# Nanobody variants against an IrrE N-terminal-like domain-containing protein

The target is an IrrE N-terminal-like domain-containing protein.

Target sequence: MNIPLRVRNLVARHDTSDPYRIAKELNCSVYFLDLPSTVNGFWKRTLRRRTIAINKNLPEWQQAAVLCHELGHIVCHGRYTAFSMRNVSYSNTRIEREADEFATYLMAYRYNLDEYYVSQFLSEGWRT

Starting nanobody, numbered sequentially along the chain: QWQLVESGGGLVQAGGSLRLSCTASGFISGFLFMGWYRQTAGNEREWVAFIDILGKADYADSVKGRFTISRDNAKNTVYLQMNSLKPEDTAVYYCATAGTGWGFDLSWGQGTPVTVSS

The predicted pose of the binder on its target:
Amino acid sequence: MNIPLRVRNLVARHDTSDPYRIAKELNCSVYFLDLPSTVNGFWKRTLRRRTIAINKNLPEWQQAAVLCHELGHIVCHGRYTAFSMRNVSYSNTRIEREADEFATYLMAYRYNLDEYYVSQFLSEGWRT
Amino acid sequence: QWQLVESGGGLVQAGGSLRLSCTASGFISGFLFMGWYRQTAGNEREWVAFIDILGKADYADSVKGRFTISRDNAKNTVYLQMNSLKPEDTAVYYCATAGTGWGFDLSWGQGTPVTVSS
């Protein structure tokens, strides 16, 4: 899947790289909840509603990254029964890695980092 | 492959100051986010301060105005200047970075203890 292209198309379509504005344009409800520090957020998709809960106790950049990750699932992965399980086990799946890649490219816009820098960061950050 | 090394912790009287350092080695692309968490006995780690690669800082409400985070990208080092220290600032301070994922799997140092006596 060409994740950088998907991000570029999304930003161009909505004329913004702000994930909160993009979420609003995609008719997603975003809530900030008081959650334990071990929980970044969770999301739920029922048939026609998209609800994203983000831990309000995270630093702002991490809240934005969680939202960008969820937008990656919405844009790239279609129907979403797996989202209700995001709090633990699926961080290493192909689907989760693609959502993390999407979030990285989208977050890079706020830092004016080009796609080549991001690709180097991802190749180094995925070593283990 | 790469390590976070904290230093600068110790014992200090209330009202005093300390400067913590965290150096990242082995990671050559630079770090988008580096920062500090702290943990008291029996409690979860809580974030304290983060700084991005452009130098934009964010702080927990409990430390705003007293703590300042800065970075030296040439040395891959982040500093936490802690002023007007209070006994409730007593904790083990951990350096953190988003080195293995985009903020979801933070990498941690070993921690540096800070004790603020009244």

All structures and binding outcomes here are computed predictions, not measurements.

## Trial 1: Phe33Thr

Against the starting design, the first incumbent, Phe33Thr in CDR1 is computed to be negative for binding. Phe33 rests against the target's Trp61 and Tyr111, whereas the mutant cannot be placed reliably on the target. Threonine may be too short to reach these aromatic side chains, and Phe33 stays.

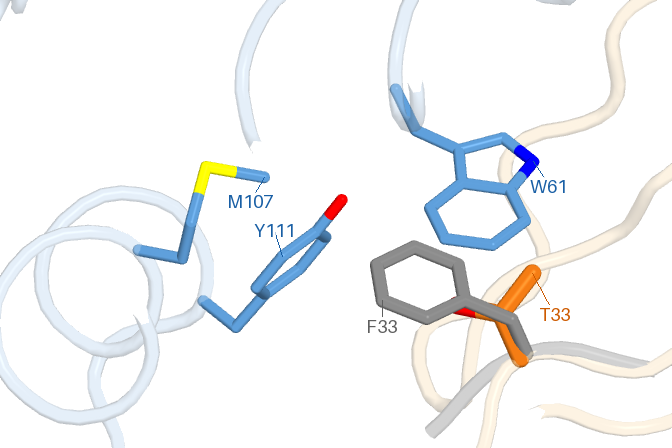
Phe33Thr laid onto the incumbent's pose, with the old side chain gray, the new one orange and target Trp61, Met107 and Tyr111 blue. In every panel, a dashed line is a polar contact in that particular model; a bond that most other predictions lack is treated as absent in the text.

## Trial 2: Asp105Arg

The Asp105Arg mutant is predicted to bind far more avidly than the incumbent and replaces it. Neither side chain at this CDR3 position keeps a steady contact with the target. The pose shifts, bringing binder Ile53 against target Tyr111 and taking binder Leu32 away from target Phe121. Removing a negative charge may favor this arrangement, but direct contacts do not explain the gain.

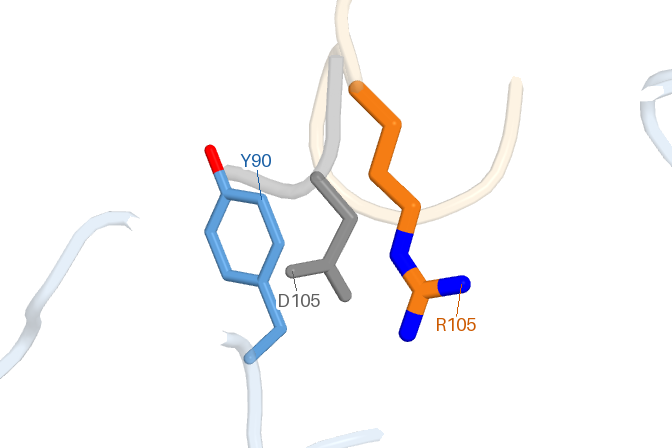
Asp105Arg, shown with target Tyr90.

## Trial 3: Asp52Ser

Asp52Ser is predicted to impair binding severely and is rejected. Asp52, in CDR2, lies against target Tyr111, and with serine no dependable pose emerges. Serine is shorter and uncharged, so aspartate's shape, its charge or both may matter here.

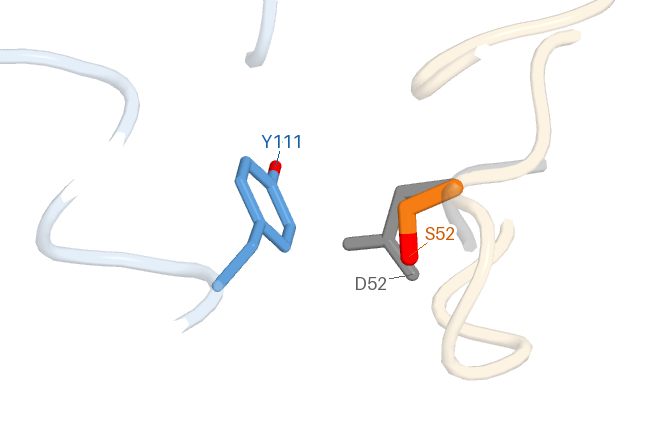
Asp52Ser laid onto the incumbent's pose, with target Tyr111.

## Trial 4: Thr100Leu

With Thr100Leu, the binder is expected to hold the target more firmly, and the mutation is carried forward. In CDR3, Thr100 makes a backbone hydrogen bond to target Thr104 and touches target Phe121. Leu100 lacks that bond but nestles among the target's Thr104, Leu113 and Phe121. The larger aliphatic side chain probably fills this mostly nonpolar patch better.

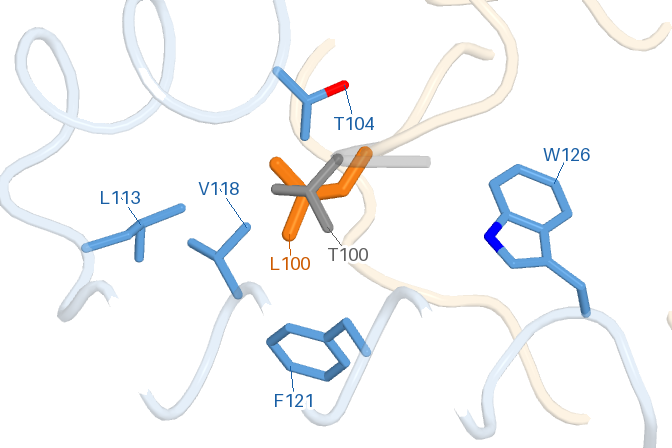
Thr100Leu among target Thr104, Leu113, Val118, Phe121 and Trp126.

## Trial 5: Asp58Asn

Compared with the incumbent, Asp58Asn is computed to be negative for binding, so Asp58 stays. Both side chains at this CDR2 position form a hydrogen bond to the backbone of target Glu60, and the contacts alone do not separate them. Glu60 lies at the start of a helix, where exposed backbone amides generally favor a negative charge, so aspartate may be the better partner.

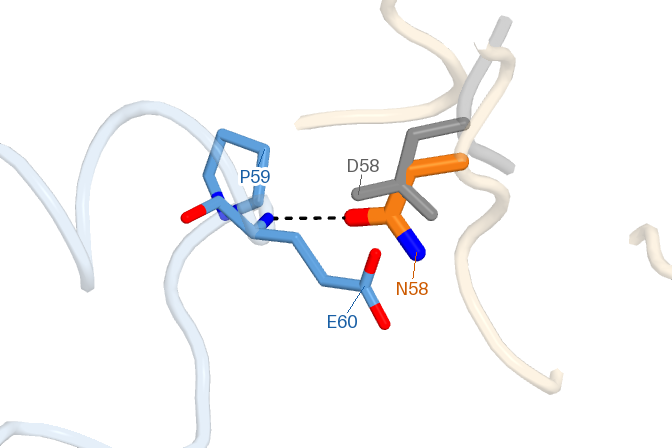
Asp58Asn beside target Pro59 and Glu60.

## Trial 6: Phe104Tyr

The Phe104Tyr mutant is predicted to bind less avidly than the incumbent and is set aside. Phe104, in CDR3, occupies a largely hydrophobic site formed by the target's Trp61, Ala65, Ala103, Thr104 and Met107. In a shifted pose, Tyr104 instead meets target Asn40, Gly41, Val66 and His69, with hydrogen bonds to Glu70 and the Gly41 backbone.

Binder Tyr37 and Glu44 gain hydrogen bonds to target Gln62 and the Ser37 backbone, respectively, while binder Leu100 loses target Phe121. The hydroxyl seems poorly suited to the original site, and the new polar contacts apparently do not make up for leaving it.

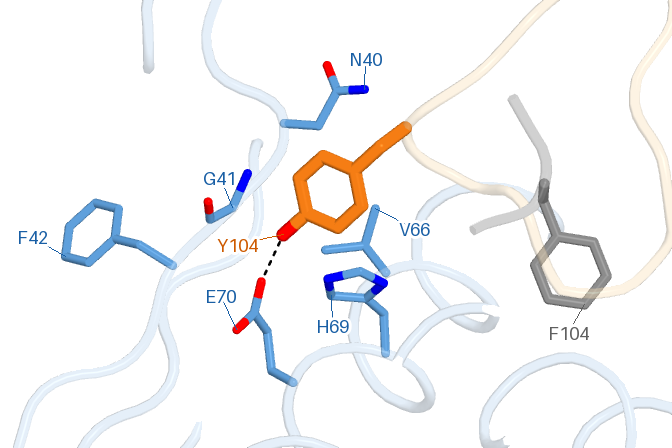
Phe104Tyr with the incumbent laid onto the new pose, showing target Asn40, Gly41, Phe42, Val66, His69 and Glu70.

## Trial 7: Phe31Ile

Phe31Ile is predicted to improve binding, and the mutant becomes the incumbent. Neither residue at this CDR1 position touches the target consistently. Elsewhere, binder Phe27 gains contact with target Phe121, binder Tyr37 forms a hydrogen bond to target Gln62, and binder Glu44 settles against target Ser37. Binder Phe104 loses contact with target Trp61. The benefit appears indirect, perhaps arising from how CDR1 is arranged.

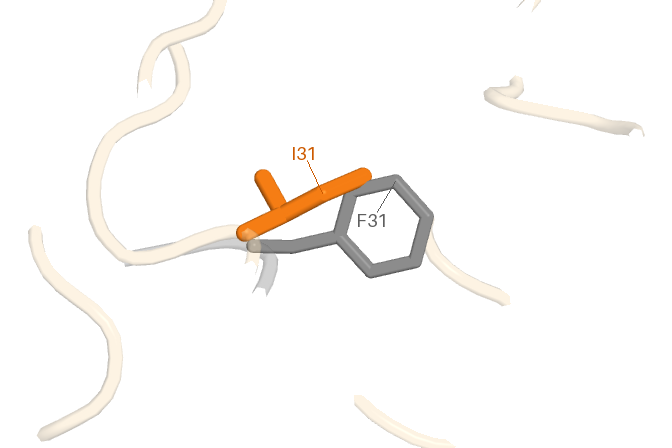
Phe31Ile, with no target residue near enough to be drawn.

## Trial 8: Ala98Glu

With Ala98Glu, the binder is expected to hold the target far less firmly, and the incumbent stands. The methyl group of Ala98, in CDR3, sits against target Trp61, while the glutamate mutant has no reliable pose. A longer, charged side chain probably cannot be accommodated so close to the indole ring.

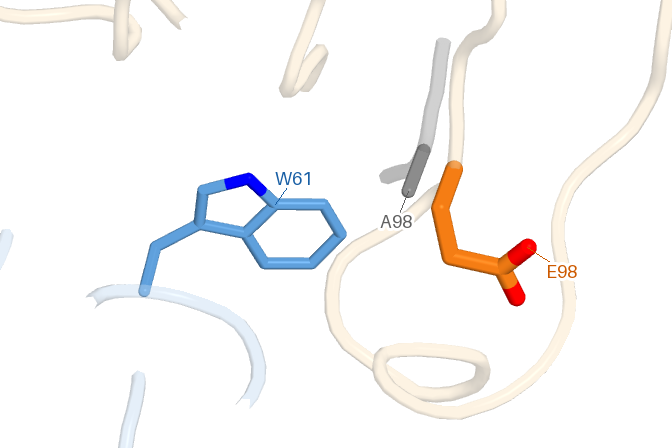
Ala98Glu, shown with target Trp61.

## Trial 9: Asp52Trp

Relative to the incumbent, Asp52Trp is computed to be strongly negative for binding and is dropped. Asp52 contacts target Tyr111, and Trp52 reaches target Thr104 and Met107 as well, but it does so in a different binding pose. The bulky ring may be incompatible with the original arrangement. Since serine also fares badly, the position seems to favor aspartate's particular size and charge.

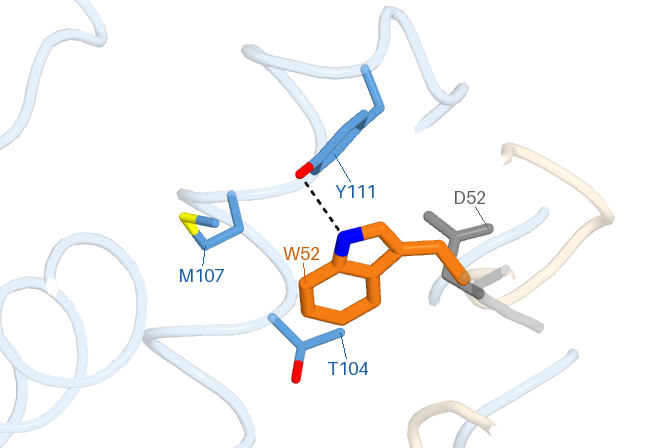
Asp52Trp with the incumbent laid onto the new pose, showing target Thr104, Met107 and Tyr111.

## Trial 10: Arg105Thr

The Arg105Thr mutant is predicted to bind about as well as the incumbent, which is retained. In the incumbent, Arg105 now leans on target Tyr90, whereas Thr105 has no lasting contact. Binder Trp47 and Gly101 gain hydrogen bonds to target Asn57 and Thr104, respectively, and binder Phe104 regains target Trp61. The contacts that binder Phe27, Tyr37 and Glu44 acquired in trial 7 disappear.

Because a small neutral residue serves about equally well, the gain in trial 2 may owe more to removing aspartate than to adding arginine.

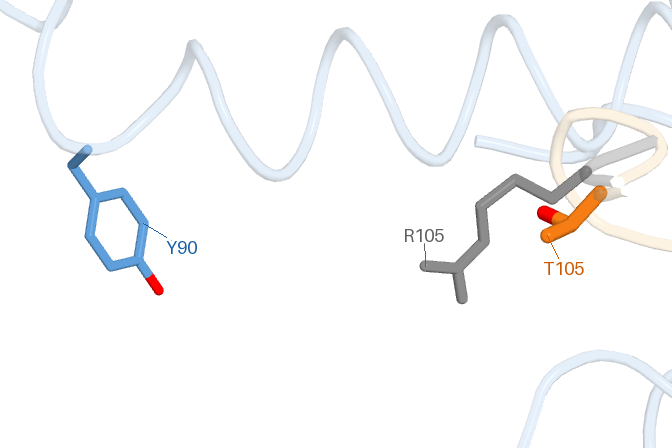
Arg105Thr, shown with target Tyr90.

## Trial 11: Asp58Leu

Asp58Leu is predicted to weaken binding greatly and is not kept. Leucine lies against target Pro59 and Glu60, but its side chain cannot make aspartate's hydrogen bond to the Glu60 backbone. The pose shifts, and binder Ile53 parts from target Tyr111. Nonpolar contact appears to be a poor substitute for this polar anchor.

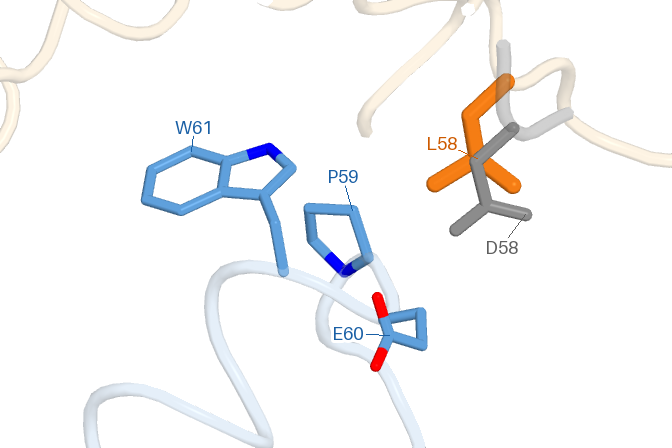
Asp58Leu beside target Pro59, Glu60 and Trp61.

## Trial 12: Phe33Gln

With Phe33Gln, the binder is expected to hold the target about as firmly as before, and the incumbent is unchanged. Glutamine preserves the contact with target Trp61 and replaces ring packing against target Tyr111 with a hydrogen bond. Binder Leu32 also gains contact with Tyr111. However, binder Lys56 approaches the like-charged target Arg110, and binder Asp58 loses its bond to target Glu60.

These changes may roughly cancel. An aromatic ring seems dispensable at binder position 33 if the side chain still reaches both partners.

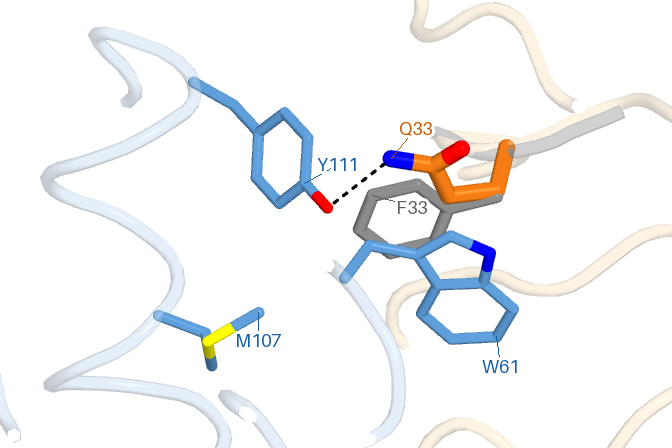
Phe33Gln, shown with target Trp61, Met107 and Tyr111.

## Trial 13: Phe33Gly

Against the incumbent, the computed effect of Phe33Gly on binding is strongly negative, so Phe33 remains. Glycine has no side chain to meet target Trp61 and Tyr111, and the pose shifts. Binder Gly30 and Leu32 pick up target Tyr117 and Tyr111, but binder Phe27, Tyr37 and Phe50 lose target Phe121, Gln62 and Pro59, respectively. Together with threonine and glutamine, this result suggests that side-chain reach at this position helps to seat the wider interface.

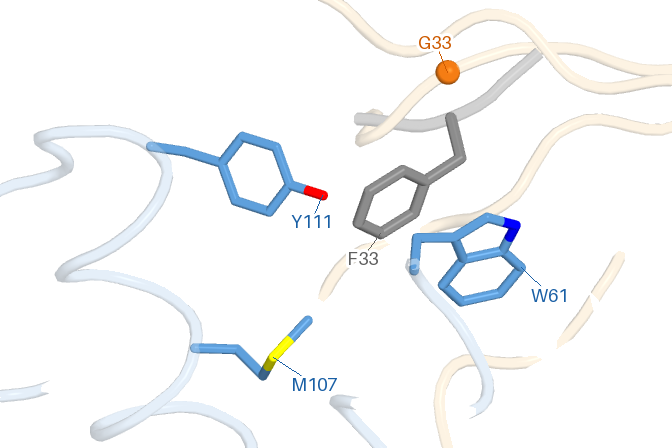
Phe33Gly, shown with target Trp61, Met107 and Tyr111.

## Trial 14: Arg105Tyr

The Arg105Tyr mutant is predicted to bind far less avidly than the incumbent and is discarded. Tyrosine gives up arginine's contact with target Tyr90 and only grazes target Arg127. As the pose shifts, binder Trp47 gains a hydrogen bond to the backbone of target Asn57, while binder Phe27 and Tyr37 lose target Phe121 and Gln62.

Threonine loses these contacts too with no clear penalty, so they do not explain the drop. The rigid ring may be harder to accommodate than either a flexible arginine or a small threonine.

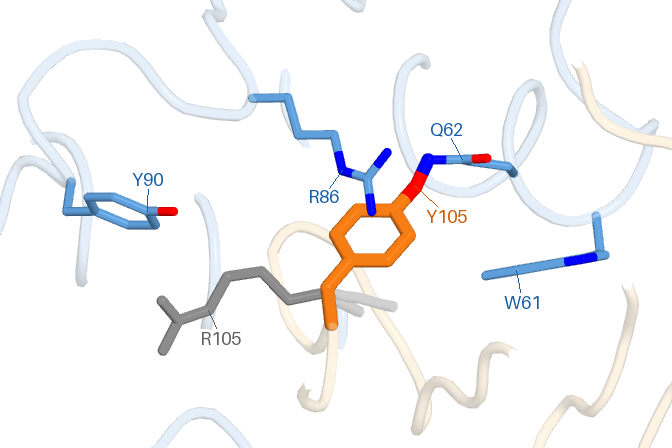
Arg105Tyr, shown with target Trp61, Gln62, Arg86 and Tyr90.

## Trial 15: Asp58Lys

Asp58Lys is predicted to impair binding sharply, and Asp58 is kept. Lysine merely brushes target Glu60, without the backbone hydrogen bond. In the shifted pose, binder Phe33 gains target Met107, while binder Glu44 and Trp47 lose packing against target Ser37 and Leu58. Although Glu60 is acidic, a positive charge does not help, probably because the relevant partner is its backbone amide.

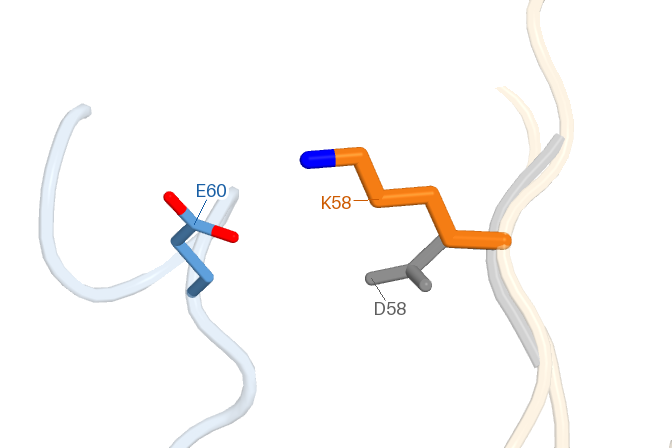
Asp58Lys with the incumbent laid onto the new pose, showing target Glu60.

## The best design and what the target favors

The best design carries Phe31Ile, Thr100Leu and Asp105Arg and is predicted to bind far better than the start, with a confidently modelled interface.

Final sequence: QWQLVESGGGLVQAGGSLRLSCTASGFISGILFMGWYRQTAGNEREWVAFIDILGKADYADSVKGRFTISRDNAKNTVYLQMNSLKPEDTAVYYCATAGLGWGFRLSWGQGTPVTVSS

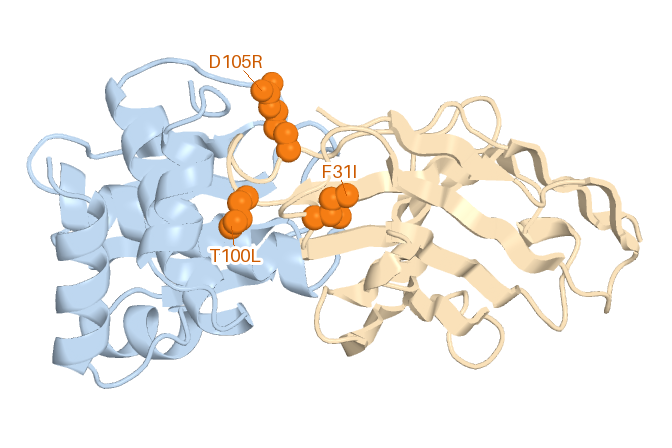
The whole final complex, with the target pale blue, the binder pale orange and the side chains changed by Phe31Ile, Thr100Leu and Asp105Arg as orange spheres.

The predictions favor a binder that covers the target's helical surface with nonpolar side chains. In CDR3, this means a small Ala98 against target Trp61, an aliphatic Leu100 against target Leu113, Tyr117 and Phe121, and Phe104 against target Ala65, Ala103, Thr104 and Met107. Binder position 33 does best with enough length to reach target Trp61 and Tyr111, which phenylalanine and glutamine both provide.

In CDR2, aspartate is preferred to every alternative tried, both at position 52 beside target Tyr111 and at position 58 on the backbone of target Glu60. The binder's Phe27, Tyr37, Glu44, Trp47 and Phe50 also line the modelled interface, although their preferences are untested. Isoleucine is favored over phenylalanine at binder position 31, and arginine or threonine suits position 105, apparently for indirect reasons.

On the binder, the predictions argue against glycine or threonine at 33, serine or tryptophan at 52, loss of the carboxylate at 58, glutamate at 98, an added hydroxyl at 104, and aspartate or tyrosine at 105.